Biochemist: How does a nanobody grip a site that mixes exposed hydrophobic side chains with polar, glycine-rich loops? The target is a YCII-related domain-containing protein from Actinomycetes.

Target sequence: MKHFVVTLEFTGTSMDQEVSAAQAAFAHRLYNKGALVLAGPFGDGEGGMAVLRCDSLEQAEKLYRDSPVIRSGHATFKVREWKVLLGEI

Starting nanobody: QVQLVESGGGLVQPGGRLRLSCAASGFTFSYFFMQWYRQSPGTERELVAAIRAGSGKTDYGDSVKGRFTISRDNAKTTVYLEMNSLKPEDTATYYCSANLFWESYWGRGTQVTVSS

Predicted starting complex, target first:
Amino acid sequence: MKHFVVTLEFTGTSMDQEVSAAQAAFAHRLYNKGALVLAGPFGDGEGGMAVLRCDSLEQAEKLYRDSPVIRSGHATFKVREWKVLLGEI
Amino acid sequence: QVQLVESGGGLVQPGGRLRLSCAASGFTFSYFFMQWYRQSPGTERELVAAIRAGSGKTDYGDSVKGRFTISRDNAKTTVYLEMNSLKPEDTATYYCSANLFWESYWGRGTQVTVSS
């Protein structure tokens, strides 16, 4: 299992309650399965970050393409493999 | 405890103006998208205006463009709606909303009535 950093950038001006609730459900499902390790917004308010645990970059990209904020067009994302050299996750 | 408290509503004549405020507490305000919605009896709630957390980019419902202005003051944890050239069809309860990923909060609303 490898780690992958997902960065999200908001593209829209609003975010409604239905999108927020769907994103929470998506994130909690992945967290409970061990595929999502960390997630949260950036302090600049322009996006967020998540750390995924899966086997390949392709799997990480496919998995996060199903994120409600991505599917609804509220954000775009990039995925990069990340090797942990210091710290525990 | 999260709170969103709207104020500044009232009765005005057509062509009049009002300024709504929404004071927020209990969450990290600067991270959140802030929106104003409105609803009249028998209608669906509609988005009036929105402002992004970081850049402060704004957007408006078609019926209020050019007449309404949303702004935010992160230091005061407050979002505003300046309403100009008010029309009878602007009569509604106005709600403040805060959203970020899995967090969503609503105020109780403030009434705006535009009539002669």

Structural biologist: It has to cover the hydrophobic surface while satisfying nearby polar groups. Every structure and effect here comes from a computational prediction, not a measurement. Numbering runs sequentially along each chain, without an antibody scheme.

Biochemist: What happens with binder Ile51 to Val and Arg52 to Gln, in CDR2?

Structural biologist: Predicted binding is greatly reduced, with no reliable pose. Ile51 only grazes target Thr13, whereas Arg52 forms a salt bridge with target Glu46 and hydrogen bonds to the Phe10 and Gly12 backbone. Losing that charge and reach is a plausible cause, though the mutations are not separated.

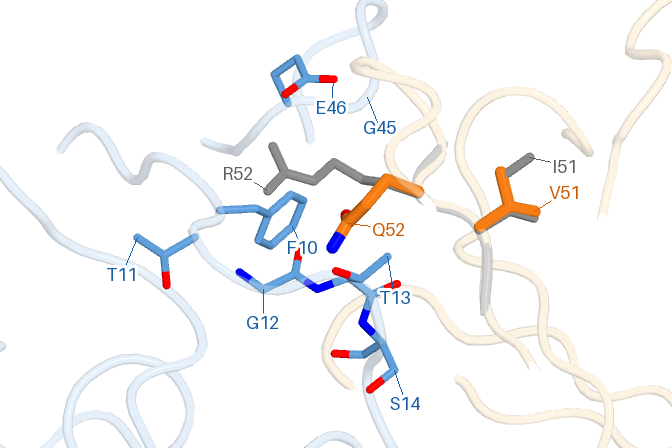
Ile51 to Val and Arg52 to Gln, overlaid on the earlier pose, with old side chains gray, new ones orange, and target residues including Phe10, Gly12 and Glu46 blue. The close-ups each come from a single predicted structure, whose polar contacts are dashed; some don't hold up in repeat predictions, and the text doesn't count them.

Biochemist: And Lys57 to Asn, in the same loop?

Structural biologist: The predicted effect is strongly negative. Lys57 rests against target Thr13, and the shorter, neutral Asn yields no dependable pose. That lone contact hardly explains so large a loss.

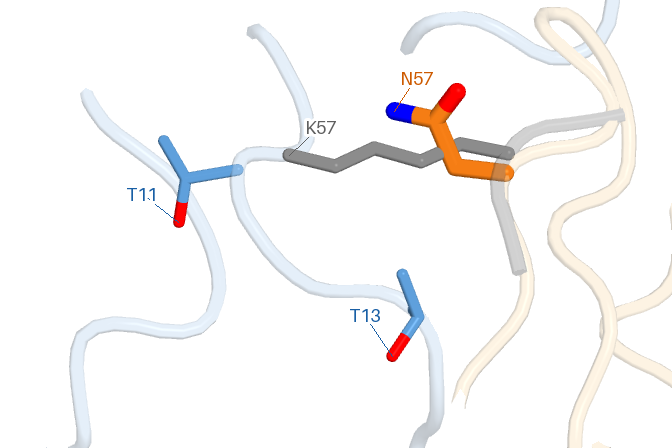
Lys57 to Asn beside target Thr11 and Thr13.

Biochemist: What about Trp102 to Phe, in CDR3?

Structural biologist: Predicted binding is improved, making this the baseline. Trp touches target Ala24, while Phe lies against Gln23, Ala24 and Ala27, so the smaller ring seems to fit this helix better. Binder Asn99 and Leu100 also gain hydrogen bonds to target Met15 and Ser20, respectively.

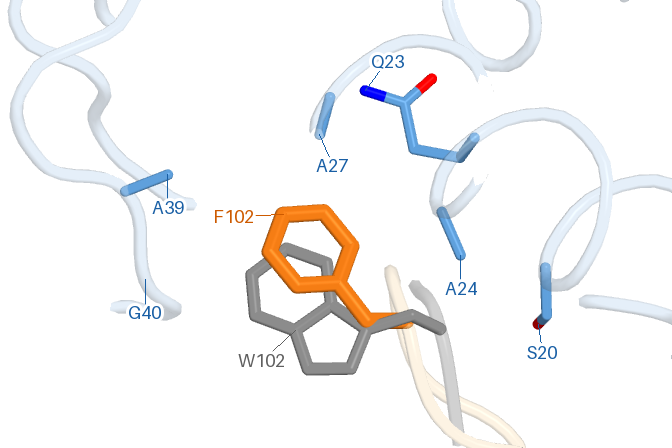
Trp102 to Phe near target Gln23, Ala24 and Ala27.

Biochemist: How does Tyr31 to His in CDR1 fare alongside Phe101 to Leu in CDR3?

Structural biologist: Together they sharply reduce predicted binding. Tyr31 covers target Pro41, Phe42 and Gly43; His keeps only Gly43, hydrogen bonding to its backbone. Leu101 retains target Phe10 and Pro41 and adds Leu8, but loses Gln23, Gly47, Gly48 and Val69. This variant alone cannot apportion the loss.

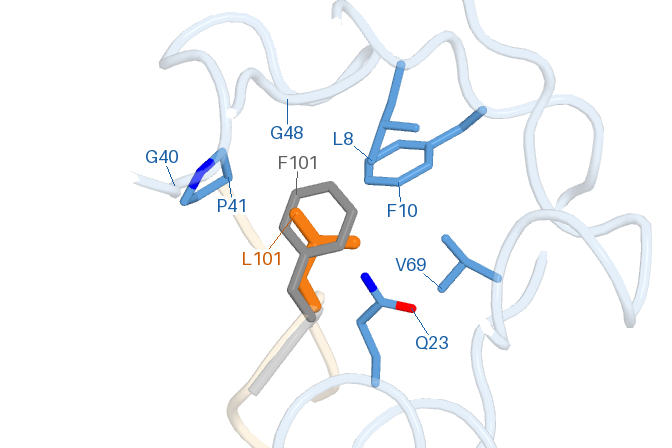
Phe101 to Leu among target Leu8, Phe10, Pro41 and Val69.

Biochemist: And Tyr31 to Ser with CDR2's Ala53 to Tyr?

Structural biologist: The predicted effect is heavily negative, and the pose becomes uncertain. Ser removes the ring over target Pro41 to Gly43, while Tyr adds bulk where Ala just brushes target Gly45. Either could be responsible.

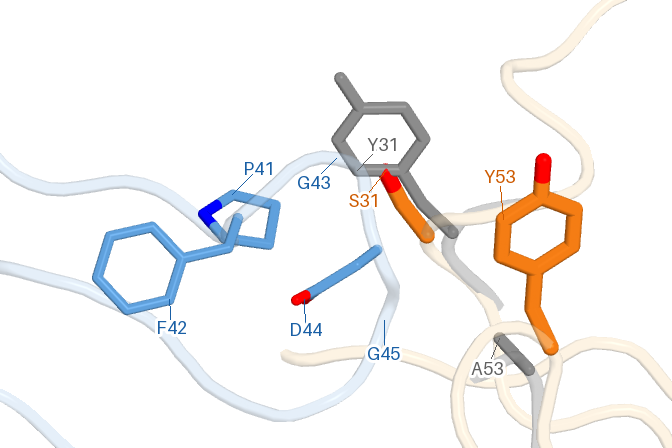
Tyr31 to Ser and Ala53 to Tyr along target Pro41 through Gly45.

Biochemist: What does Phe101 to Leu do alone?

Structural biologist: Predicted binding is essentially unchanged, and the baseline keeps Phe. Leu makes fewer contacts, but sits against target Leu8, Phe10 and Val69. An aliphatic side chain apparently serves this hydrophobic patch as well as a ring.

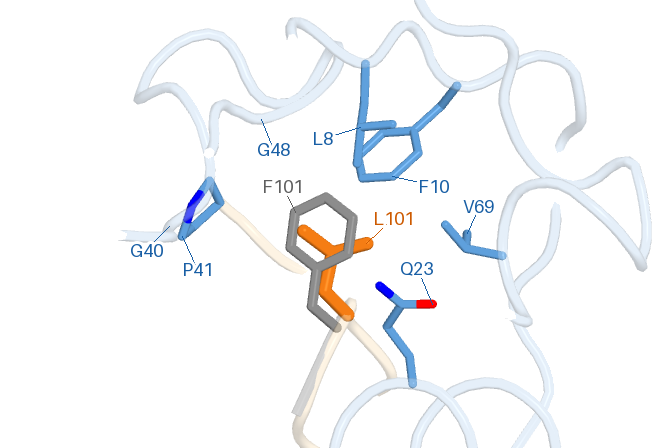
Phe101 to Leu facing target Leu8, Phe10 and Val69.

Biochemist: And Phe102 to Leu, next door?

Structural biologist: Here predicted binding is much reduced. Leu keeps target Ala24 but loses Gln23 and Ala27, and binder Asn99 leaves target Asp16. With Trp also inferior, the helix seems to favor the size and flat face of Phe.

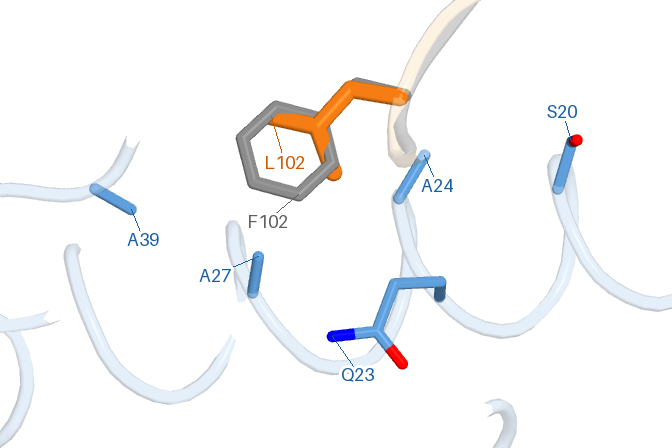
Phe102 to Leu near target Gln23, Ala24 and Ala27.

Biochemist: What about Ser55 to Ile, in CDR2?

Structural biologist: The predicted effect is negative. Ser hydrogen bonds to target Glu46 through both backbone and side chain, whereas Ile holds no stable contact. Binder Arg52 also loses its bond to the target Phe10 backbone. A branched hydrocarbon probably suits this carboxylate poorly.

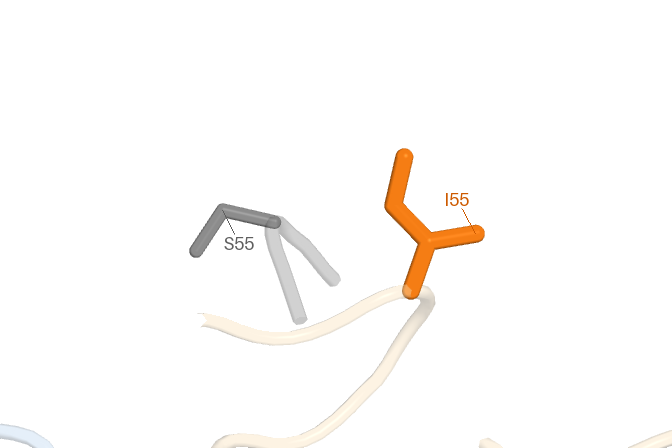
Ser55 to Ile, with the old binder overlaid on the new pose and no target residue near enough to draw.

Biochemist: How about Arg52 to Lys with CDR3's Ser104 to Asn?

Structural biologist: Predicted binding falls steeply, leaving no trustworthy pose. Lys keeps the charge but lacks the guanidinium that links target Glu46 with the Phe10 and Gly12 backbone. Asn might instead disturb Ser104's contact with target Gln17, so the cause stays open.

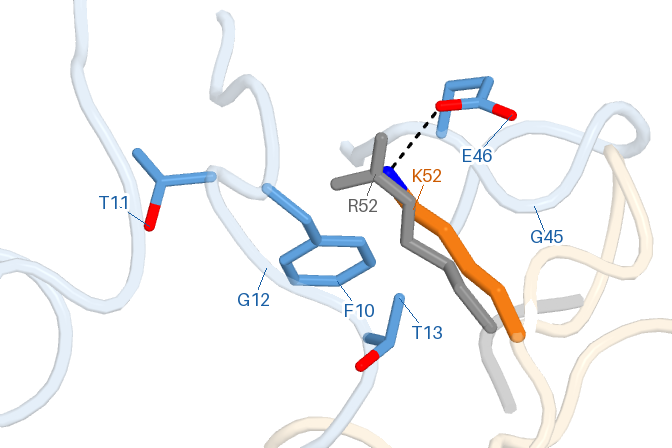
Arg52 to Lys near target Phe10, Gly12 and Glu46.

Biochemist: And Asn99 to Phe, in CDR3?

Structural biologist: That has a large negative predicted effect, with no convincing pose. Asn touches target Met15 and Asp16 and hydrogen bonds to the Met15 backbone. Phe cannot supply that bond and may crowd the loop.

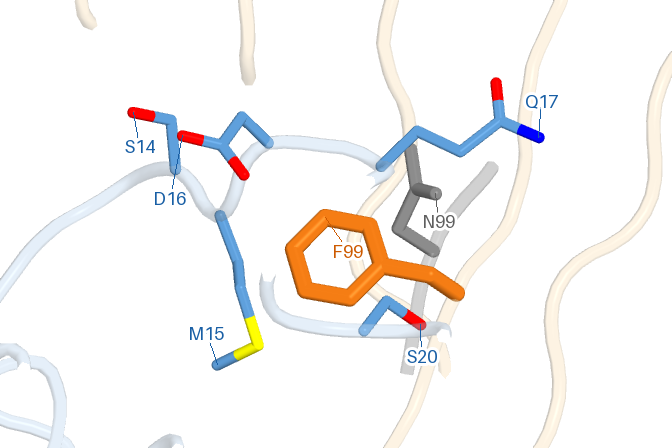
Asn99 to Phe beside target Met15 and Asp16.

Biochemist: What does Tyr31 to His do alone?

Structural biologist: Predicted binding is greatly reduced. His touches target Gly43 but gives up Pro41 and Phe42, though contacts alone may not explain the drop. This mutation could account for the earlier loss when paired with Leu101.

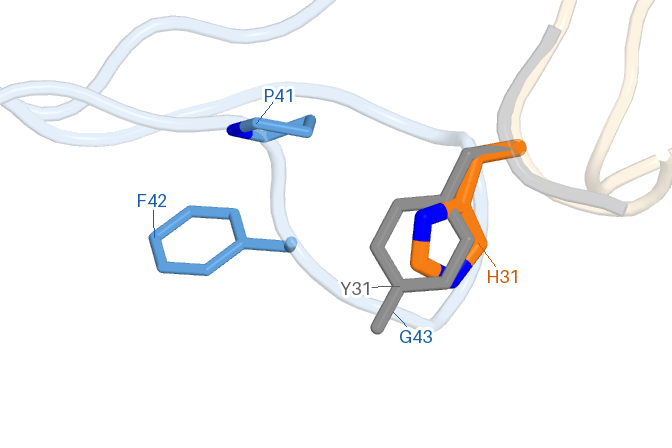
Tyr31 to His beside target Pro41, Phe42 and Gly43.

Biochemist: And Ala53 to Pro, in CDR2?

Structural biologist: The predicted effect is positive, and Pro joins the baseline. Where Ala skims target Gly45, Pro nestles against Gly45 and Phe10. Binder Arg52 gains target Thr13, although Asn99 loses Asp16. The compact ring may fill a small gap and stiffen the loop.

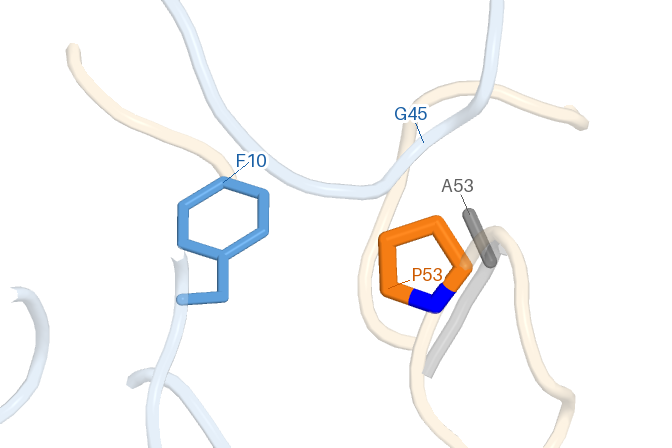
Ala53 to Pro near target Phe10 and Gly45.

Biochemist: What follows from Pro53 to His?

Structural biologist: Predicted binding is severely reduced, and no pose is assured. The space beside target Phe10 and Gly45 may be too tight for an aromatic ring, consistent with the earlier variant carrying Tyr here.

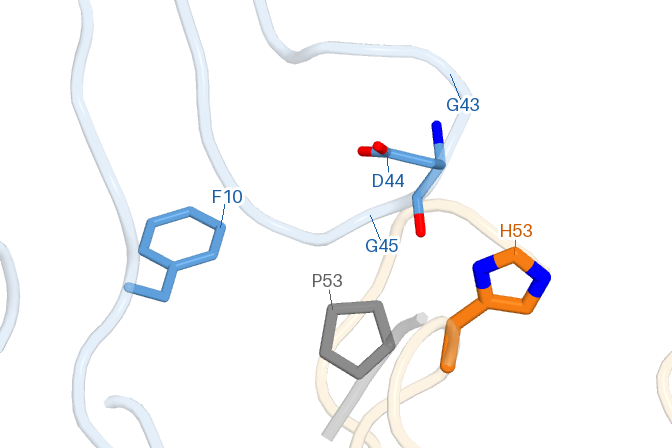
Pro53 to His near target Phe10 and Gly45.

Biochemist: And Tyr31 to Phe with CDR3's Leu100 to Asn?

Structural biologist: The predicted effect is strongly negative. Phe31 preserves the contacts with target Pro41 and Gly43. Asn100 keeps the backbone bond to target Ser20 but loses Leu's packing against Phe10 and Pro41, and neighboring contacts rearrange. A polar amide on that hydrophobic surface is the likelier cause, but it is not isolated.

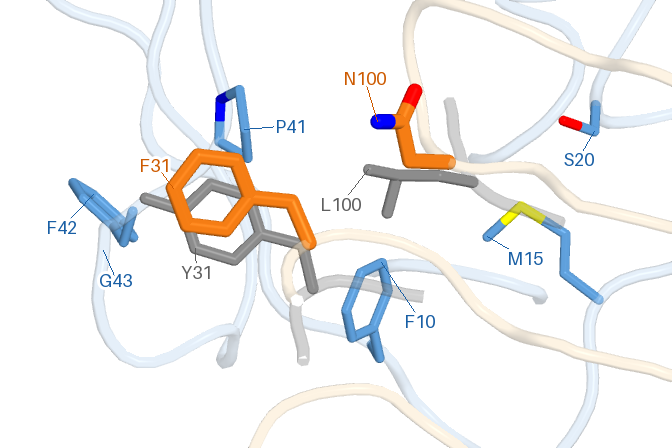
Tyr31 to Phe and Leu100 to Asn near target Phe10, Ser20, Pro41 and Gly43.

Biochemist: What about Phe101 to Leu with Glu103 to Asp, both in CDR3?

Structural biologist: Predicted binding is improved, and both enter the baseline. Leu again trades Phe's broader contacts for target Leu8, Phe10 and Val69, while Asp, like Glu, only grazes target Ser20. The contacts do not explain the gain. Leu alone was neutral before Pro53 arrived, so neither mutation can take sole credit.

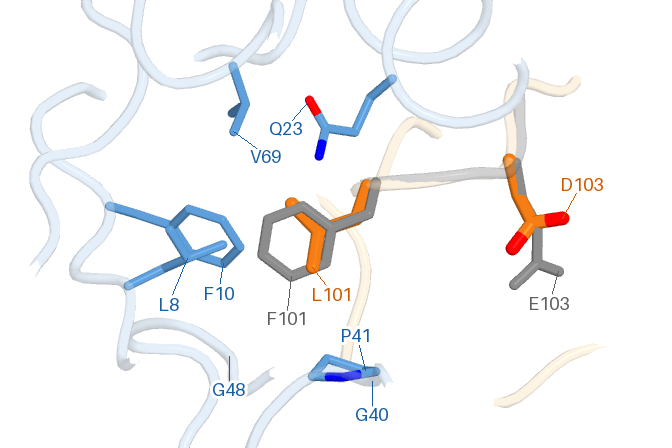
Phe101 to Leu, from the variant with Glu103 to Asp, near target Leu8, Phe10 and Val69.

Biochemist: And Ser104 to Thr?

Structural biologist: It reduces predicted binding. Both residues touch target Gln17, but the binder's framework Trp106 loses its packing there. The added methyl may disturb how Gln17 sits.

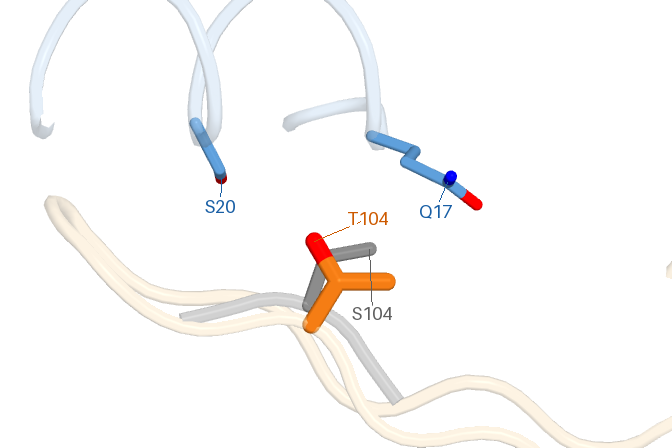
Ser104 to Thr near target Gln17 and Ser20.

Biochemist: What about Tyr31 to Met?

Structural biologist: Predicted binding is about the same, so Tyr stays. Met keeps only target Gly43, while binder Leu101 shifts from target Val69 to Pro41. His loses the same contacts at position 31 yet fares far worse, so Met's hydrophobicity or that shift may compensate.

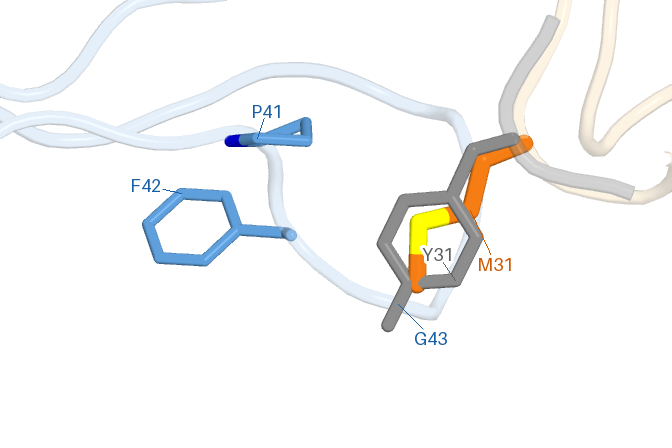
Tyr31 to Met beside target Pro41, Phe42 and Gly43.

Biochemist: Which design comes out best overall?

Structural biologist: The one carrying Ala53 to Pro, Phe101 to Leu, Trp102 to Phe and Glu103 to Asp. Its predicted binding is far better than the starting nanobody's, and its modelled interface is confident.

Final sequence: QVQLVESGGGLVQPGGRLRLSCAASGFTFSYFFMQWYRQSPGTERELVAAIRPGSGKTDYGDSVKGRFTISRDNAKTTVYLEMNSLKPEDTATYYCSANLLFDSYWGRGTQVTVSS

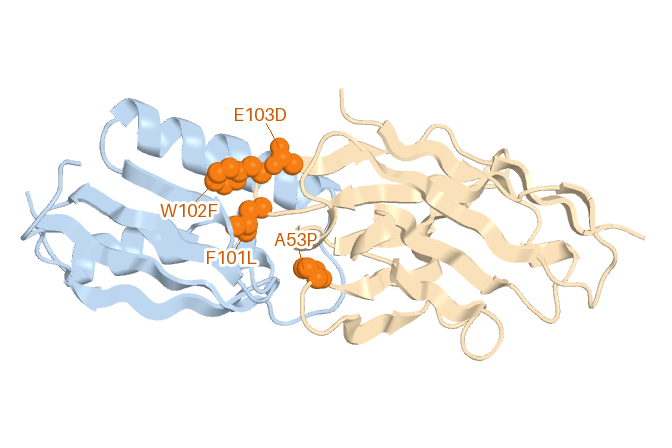
The final complex, with the target pale blue, the binder pale orange and side chains differing from the start as orange spheres.

Biochemist: So what does this target want from a binder?

Structural biologist: The predictions favor a hydrophobic CDR3: Leu100 on target Phe10 and Pro41, Leu or Phe at 101 on the patch around Phe10 and Val69, and Phe102 along the helix from Gln23 to Ala27. Tyr or Met suits binder position 31, and compact Pro suits 53.

Around these, they favor keeping the binder's polar contacts: Arg52 and Ser55 at target Glu46, Lys57 at Thr13, Asn99 at the Met15 backbone, and small Ser104 at Gln17. They disfavor His at 31 or 53, Ile at 55, Asn at 57, Phe at 99, Leu or Trp at 102, and Thr at 104. Replacing Arg52 or making position 100 polar also looks risky, though that evidence comes only from paired mutations.